# Mutating a nanobody against an IPT/TIG domain-containing protein

The target was an IPT/TIG domain-containing protein from Euteleostomi.

Target sequence: MATPCIKAISPSEGWTTGGATVIIIGDNFFDGLQVIFGTMLVWSELITPHAIRVQTPPRHIPGVVEVTLSYKSKQFCKGTPGRFIYTVKVQAQLF

Starting nanobody, numbered sequentially along the chain: QVQLQESGGGLVQPGGSLRLSCAASGSTSRFNVMGWYRQDPGKGRELVALITIDRITDYAGSVKGRFTISRDNAKNTVYLEMSSLKPEDTAVYYCNADRRGPSGRAERFWGQGTQVTVSS

This is the structural model for those sequences.
């Protein structure tokens, strides 16, 4: 049985308010595989065995989190864990 | 406000080629992901291909090697080059795009669809 792994996350940045669509690209994904942003389990949509769509969870502080996969308490990862960078939206920057 | 307009569908013989285009209007920001889904009557929509803003792609197994997705970020347009078409590819093809809205939350948009018919 081949082990799920992450190859890429796109985009790899988003605001701390969450809710941005992110595509997780990898291998051996299956229905029920859990996606975790840092310590936050997120609702995910399996698109293909190579792609999962998520909406990013909100986070109180900016910074880098690891994006990992698990199923029934078992971590499935053959590649590097994903990295996602939370940034604070600068309100005055555009409006 | 945001509108997605597909074009390029039509009737083609098996083994033929088509190029679908989808132009987005009414958006001041680019889309995190754009893609193509297709639907047979009485069935749900299935992914054909997706492409992220960083041009990372994924394809349904049934079309990999025959279809190529690409995007022009300056024009907010996504393309699907379809070759070696089979009768099984007959469907309504829908453009899909997701962008980050003003609060950072995803907004998902769909086009009206374009018919592709592959018939001998």
């Amino acid at each position: 049985m081949a082990t799920p792994c992450i190859k890429a996350i796109s985009p790899s940045e988003g605001w701390t308010t969450g809710g941005a669509t992110v595509i997780i690209i990898g291998d051996n994904f299956f229905d029920g595989l859990q996606v975790i942003f840092g310590t936050m389990l997120v609702w995910s949509e399996l698109i293909t065995p190579h792609a999962i769509r998520v909406q990013t969870p909100p986070r109180h502080i900016p910074g880098v989190v690891e994006v990992t996969l698990s199923y029934k308490s078992k971590q499935f990862c053959k590649g590097t864990p994903g990295r996602f960078i939370y940034t604070v939206k600068v309100q005055a920057q555009l409006f | 406000q945001v509108q997605l307009q597909e074009s390029g569908g039509g009737l083609v013989q098996p083994g033929g080629s088509l190029r679908l285009s989808c132009a987005a209007s009414g958006s001041t920001s680019r889309f995190n992901v754009m893609g193509w889904y297709r639907q047979d009557p009485g069935k749900g929509r299935e992914l054909v291909a997706l492409i992220t803003i960083d041009r990372i792609t994924d394809y349904a197994g049934s079309v990999k090697g025959r279809f190529t997705i690409s995007r022009d970020n300056a024009k907010n347009t996504v393309y699907l080059e379809m070759s070696s078409l089979k009768p099984e590819d007959t469907a309504v093809y829908y453009c899909n795009a997701d962008r980050r809205g003003p609060s950072g939350r995803a907004e998902r948009f769909w086009g009206q669809g374009t018919q592709v018919t592959v018939s001998s």

Binding was never measured; every structure and outcome described here is a computed prediction.

Trial 1. We begin with R100M and R108Q in the nanobody's CDR3. Arg100 lay against target Trp15, while Arg108 formed a salt bridge with target Glu45, close to the like-charged Arg53. The pair was predicted to destabilize the complex severely, and no reliable binding position emerged. Losing the salt bridge may have contributed, but the two effects could not be separated. The starting design remained the reference, the best so far.

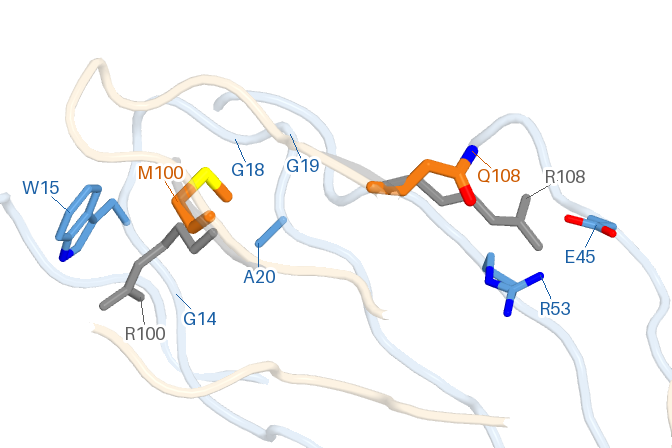
R100M and R108Q on the reference pose, with old side chains gray, new ones orange and target residues, including Trp15, Glu45 and Arg53, blue. The close-ups each come from a single predicted structure, whose polar contacts are dashed; a bond that most other predictions lack is treated as absent in the text.

Trial 2. S103M replaced a CDR3 serine that only grazed target Thr17. Predicted binding was essentially unchanged. The methionine found no lasting partner, and binder Ala106 lost its contact with target Gln55. A longer, nonpolar side chain apparently had little to offer here, and the serine stayed.

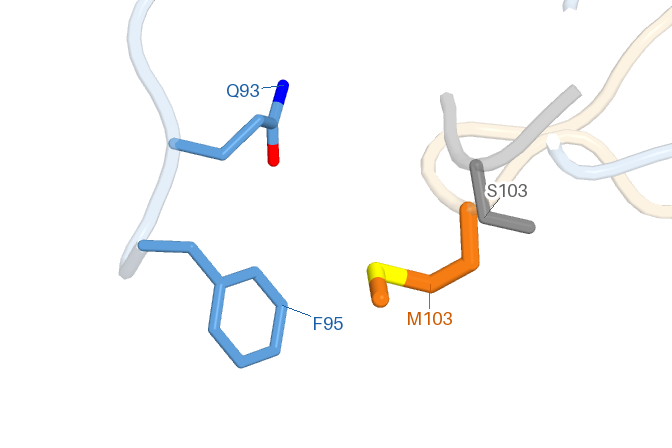
S103M with target Gln93 and Phe95.

Trial 3. D98T and R105S both fell in CDR3. Asp98 packed against target Thr21, hydrogen-bonded to it and formed a salt bridge with target Arg53; Arg105 merely brushed target Gly18 and Gly19. The modelled interface deteriorated sharply, leaving the nanobody's placement uncertain. Asp98 had more to lose, though the pair could not establish which mutation mattered.

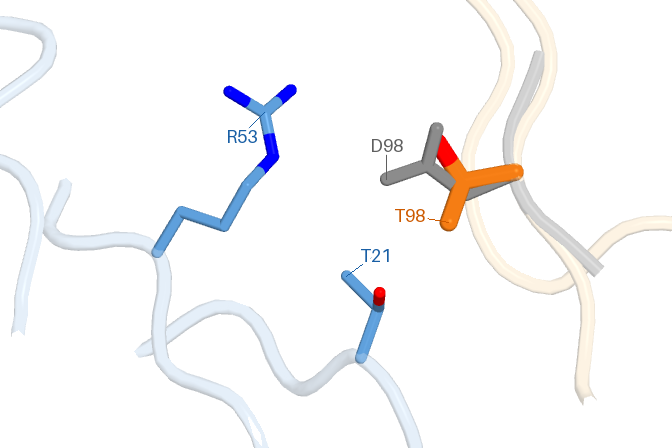
D98T on the reference pose, with target Thr21 and Arg53.

Trial 4. D98S changed that same aspartate, the partner of target Thr21 and Arg53, on its own. Predicted binding was greatly reduced, with no dependable docking. Serine can form hydrogen bonds, but it is shorter and uncharged, so it probably could not serve both target residues as the carboxylate had.

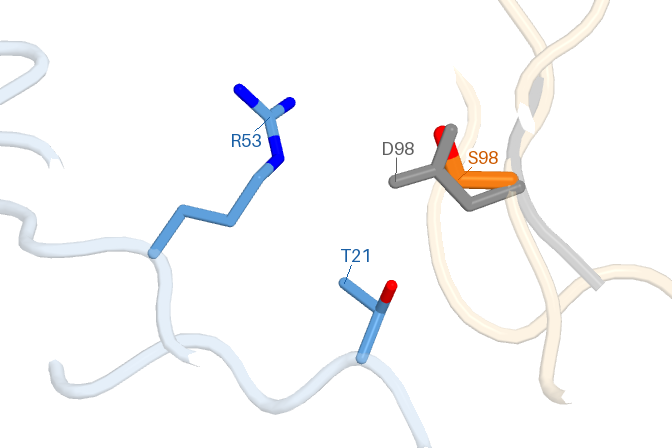
D98S on the reference pose, with target Thr21 and Arg53.

Trial 5. R100Q exchanged the CDR3 arginine resting on target Trp15 for glutamine. The modelled interface improved, and this became the reference. Gln100 kept the Trp15 contact, added packing against target Gly19 and Ala20, and hydrogen-bonded to the Gly18 backbone. Elsewhere, binder Val33 gained contact with target Thr21, and binder Leu50 with Ile23. A shorter, neutral amide may have fitted better against the exposed backbone of this glycine-rich stretch.

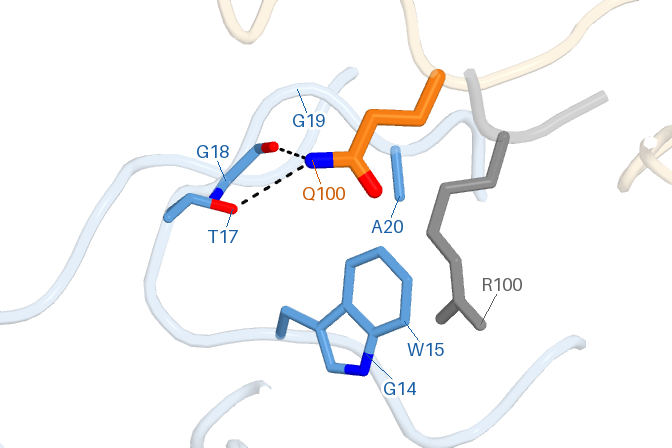
R100Q with target Trp15, Gly18, Gly19 and Ala20.

Trial 6. L50W enlarged a CDR2 leucine that sat against target Ile23 and Ile47. It was predicted to destabilize the complex strongly. The tryptophan touched target Ile23, Ile25 and Ala51 but gave up Ile47, while binder Asp58 lost its hydrogen bond to target Thr48 and its contact with Ala51. The patch was hydrophobic, but the bulky ring likely crowded out its neighbour.

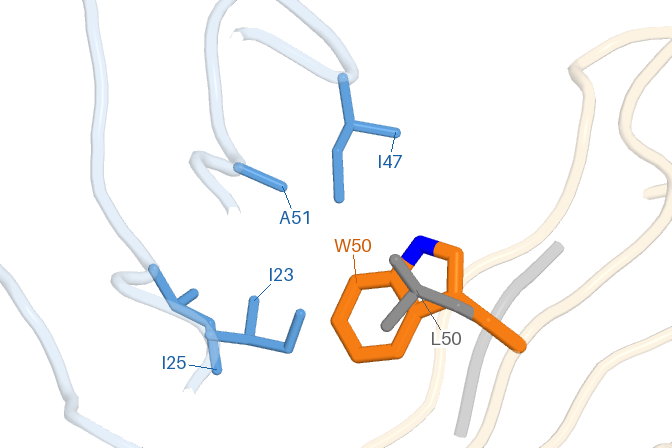
L50W with target Ile23, Ile25, Ile47 and Ala51.

Trial 7. Next came N32F in CDR1 and T57L in CDR2. Asn32 contacted target Pro11 and Thr21 and hydrogen-bonded to the Thr21 backbone, whereas Thr57 hardly reached target Ile25. Predicted binding fell steeply, and the variant could not be placed with confidence. Phenylalanine's side chain cannot make that hydrogen bond, a possible cause, although neither mutation was tried alone.

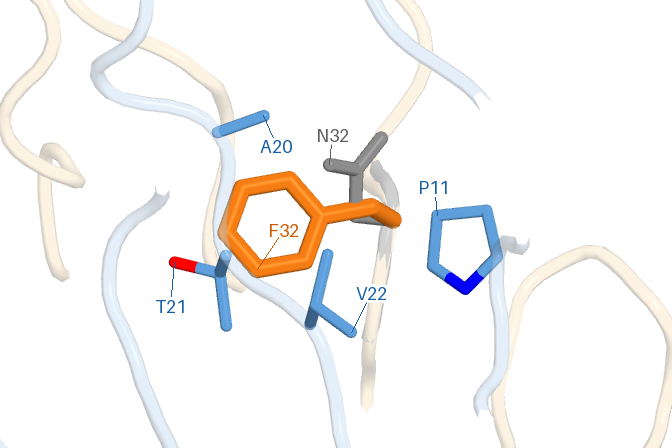
N32F on the reference pose, with target Pro11, Ala20, Thr21 and Val22.

Trial 8. D54S altered a CDR2 aspartate whose one contact was a hydrogen bond to target Ser10. The modelled interface deteriorated greatly, and no clear binding arrangement remained. Even that single bond seemed to matter, and serine may have lacked the reach or the charge to sustain it.

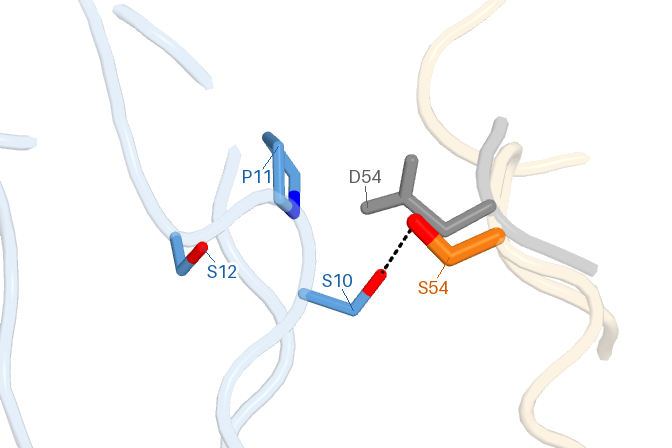
D54S with target Ser10, Pro11 and Ser12.

Trial 9. R108E reversed the charge of the CDR3 arginine that paired with target Glu45 and sat near Arg53. Predicted binding was reduced. Glu108 did form a salt bridge with Arg53, but the Glu45 bridge was gone, as was a hydrogen bond from binder Asp58 to target His50. With binder Asp98 already close to Arg53, a second acid there was perhaps worth less than a base facing Glu45.

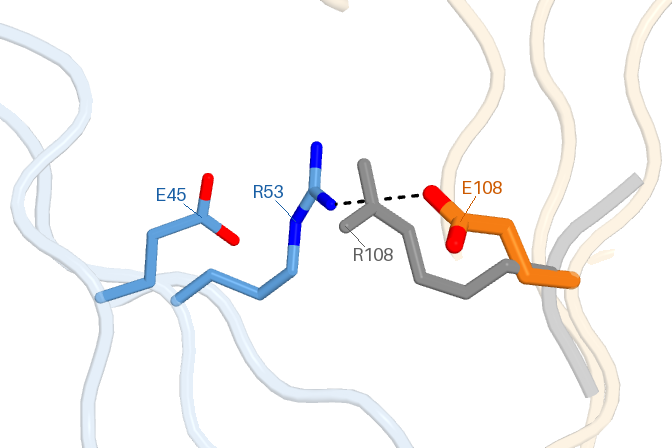
R108E with target Glu45 and Arg53.

Trial 10. D54E lengthened the CDR2 aspartate bonded to target Ser10 by one methylene group. This was predicted to stabilize the complex, and it joined R100Q in the reference. Glu54 retained the Ser10 bond, packed against target Pro11 and Ser12, and hydrogen-bonded to both the side chain and backbone of Ser12. Contact with target Ile25 passed from binder Ile56 to Asp58. The extra length probably brought the carboxylate within reach of several hydrogen-bond donors.

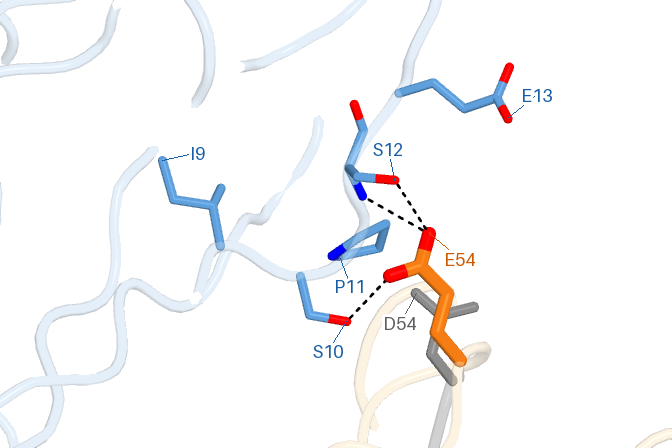
D54E with target Ser10, Pro11 and Ser12.

Trial 11. E54N was combined with Q100A. In CDR2, Glu54 engaged target Ser10, Pro11 and Ser12; in CDR3, Gln100 lay along target Trp15 and Gly18 to Ala20, bonding to the Gly18 backbone. Together they greatly reduced predicted binding and left the docking unresolved. Both shortened a hydrogen-bonding side chain, so either or both could have been responsible.

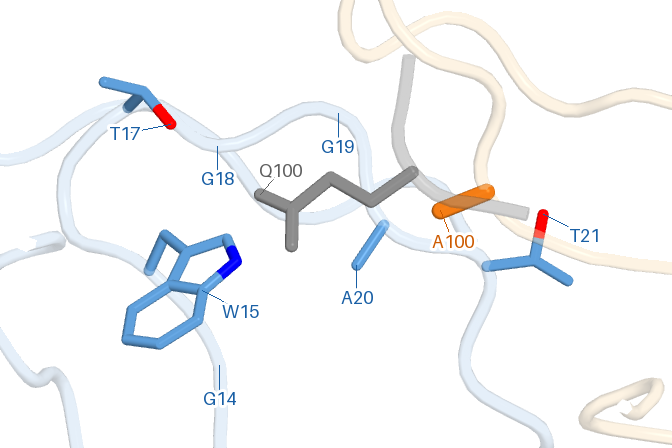
Q100A with target Trp15, Gly18, Gly19 and Ala20.

Trial 12. G104N added a side chain to a CDR3 glycine whose backbone hydrogen-bonded to that of target Gly19. The modelled interface was about as good as before. Asn104 touched target Pro58 instead of making that bond, which looked like an even trade. The reference kept its glycine.

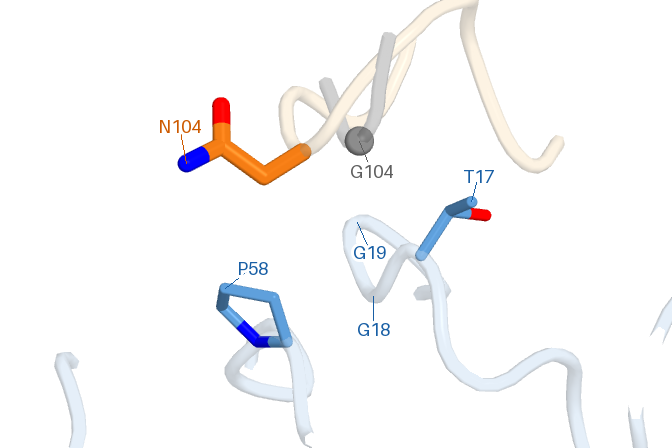
G104N with target Thr17, Gly18, Gly19 and Pro58.

Trial 13. D98N swapped acid for amide at the CDR3 aspartate, which in this reference packed against and hydrogen-bonded to target Thr21. The complex was predicted to be heavily destabilized, with no trustworthy pose. Asparagine is nearly the same shape, so the carboxylate itself seemed important, even though this reference showed no salt bridge from Asp98 to target Arg53.

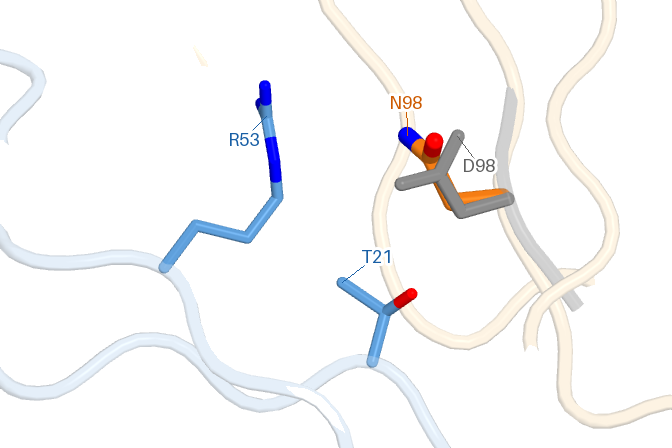
D98N on the reference pose, with target Thr21 and Arg53.

Trial 14. V33I in CDR1 came with A106S in CDR3. Val33 touched target Thr21 and Ile23; Ala106 touched target Gln55 and shared a backbone hydrogen bond with Gly19. Predicted binding improved, and both mutations entered the reference. Ile33 contacted only Ile23. Ser106 kept the Gly19 bond, packed against target Ala20 and Thr21, and hydrogen-bonded to Thr21's side chain and backbone.

Elsewhere, binder Ile56 regained target Ile25, and the backbones of binder Pro102 and Ser103 bonded to target Lys89 and Thr17, respectively. Binder Tyr37 lost a hydrogen bond to target Arg53, and Gln100 lost its Gly18 bond and Gly19 contact. The new hydroxyl offered a plausible explanation, but neither mutation was isolated.

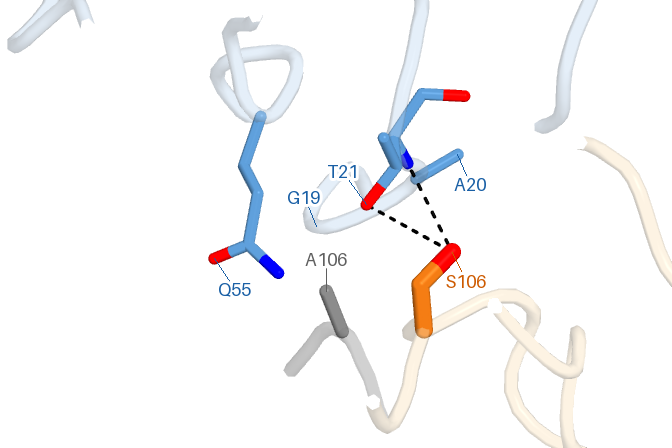
A106S with target Gly19, Ala20, Thr21 and Gln55.

Trial 15. I33A and S106T revisited those positions, where Ile33 met target Ile23 and Ser106 engaged target Gly19, Ala20 and Thr21. The modelled interface deteriorated severely, and no settled placement was found. Alanine may have left a gap over Ile23, or threonine's extra methyl may have crowded the hydrogen bonds; the pair could not distinguish these.

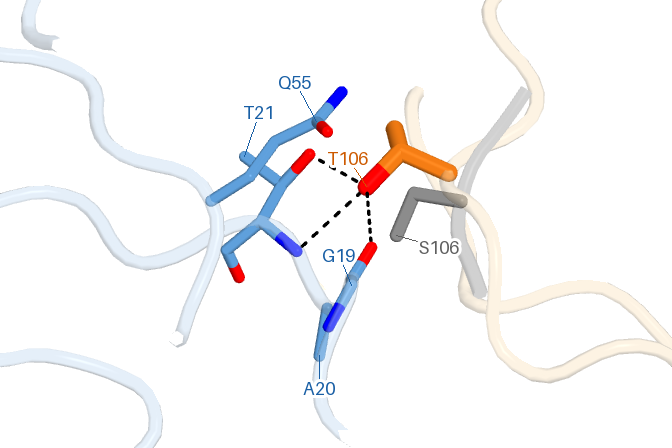
S106T with target Gly19, Ala20, Thr21 and Gln55.

Trial 16. E54L put leucine in place of the CDR2 glutamate that bonded to target Ser10 and Ser12 and touched Pro11. A large drop in predicted binding followed, with no convincing docking. Leucine's side chain cannot hydrogen-bond, and the site appeared to favor an acid, since only aspartate and glutamate had fared well there.

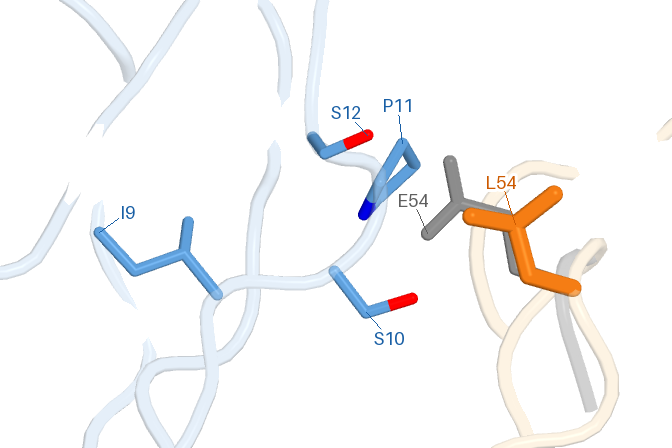
E54L on the reference pose, with target Ser10, Pro11 and Ser12.

Trial 17. T52D introduced an acid at a CDR2 threonine that hydrogen-bonded to target Ser10 and packed against Ser10 and Ile23. It was predicted to destabilize the complex greatly, leaving the nanobody's position in doubt. Threonine offered both a hydroxyl and a methyl, whereas aspartate probably put an unwelcome charge beside target Ile23 and binder Glu54.

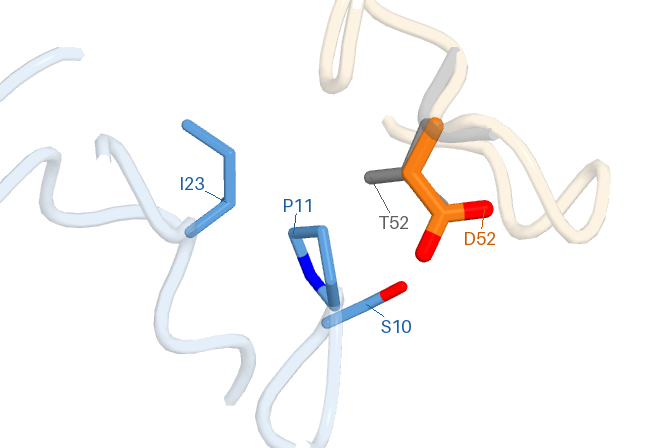
T52D on the reference pose, with target Ser10, Pro11 and Ile23.

Trial 18. Y59T in CDR2 was paired with D98H in CDR3. Tyr59 only skimmed target His50, while Asp98 held target Thr21 and once more bridged to Arg53. Predicted binding was sharply reduced, and no reliable complex took shape. This fitted the earlier results at position 98, though Y59T may also have contributed.

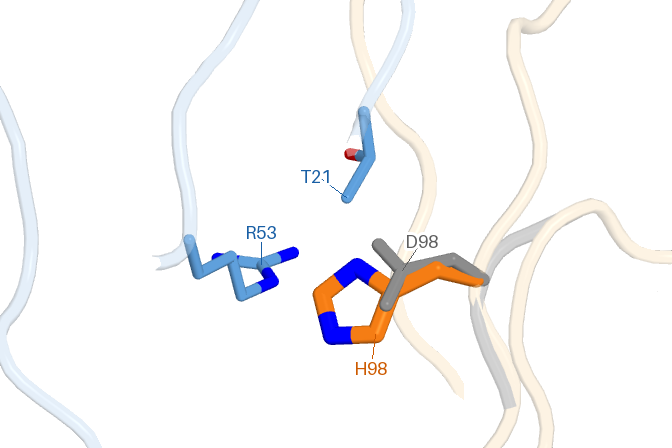
D98H on the reference pose, with target Thr21 and Arg53.

Trial 19. I56L and D98G changed CDR2 Ile56, which lay against target Ser10 and Ile25, and CDR3 Asp98, the partner of target Thr21 and Arg53. The modelled interface deteriorated drastically, with no well-defined pose. Losing the carboxylate was the likelier cause, so this said little about leucine at position 56.

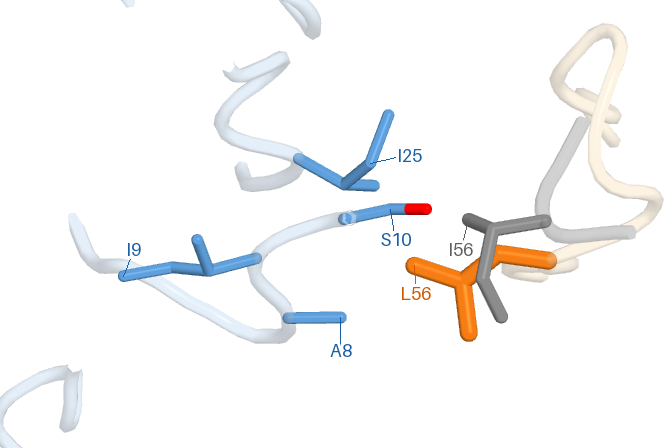
I56L with target Ala8, Ile9, Ser10 and Ile25.

The best design overall came from trial 14 and carried V33I, D54E, R100Q and A106S. Its predicted binding was greatly improved over the start, and its interface was modelled with confidence.

Final sequence: QVQLQESGGGLVQPGGSLRLSCAASGSTSRFNIMGWYRQDPGKGRELVALITIERITDYAGSVKGRFTISRDNAKNTVYLEMSSLKPEDTAVYYCNADRQGPSGRSERFWGQGTQVTVSS

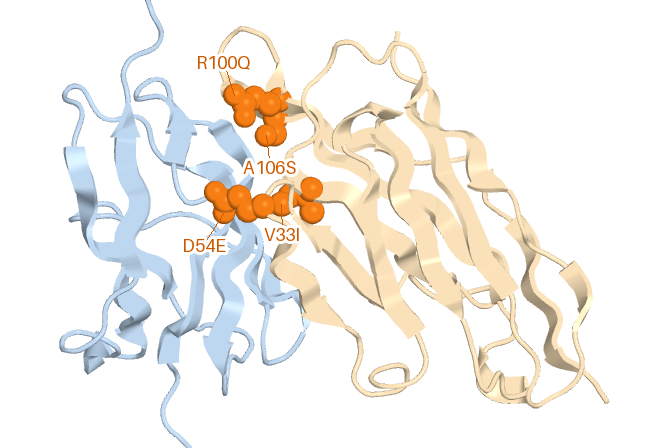
The whole final complex, with the target pale blue, the nanobody pale orange and side chains differing from the start as orange spheres.

So what did this target want? The predictions favored two acids on the binder: Asp98 facing target Thr21 and Arg53, and glutamate, ahead of aspartate, at position 54 facing target Ser10 and Ser12. They preferred arginine to glutamate at binder position 108, opposite target Glu45, and glutamine to arginine at 100, although Gln100 was not among the final model's main contacts.

Across target Ile23, Ile25 and Ile47, the best model used medium-sized aliphatic side chains: binder Ile33, Leu50, Ile56 and the framework's Leu47. Small polar residues completed the interface, with binder Asn32 against target Pro11, Thr52 bonding to target Ser10, Asp58 to target Thr48 and His50, and Ser106 to target Thr21. Ser106 and Ile33 were supported only as a pair.

The predictions argued against neutralizing binder position 54 or 98, placing an acid at 52 or 108, or putting a bulky ring at 50, and showed no gain from larger side chains at 103 or 104. Above all, they favored modest changes that added hydrogen bonds while preserving the acids and the snug hydrophobic packing.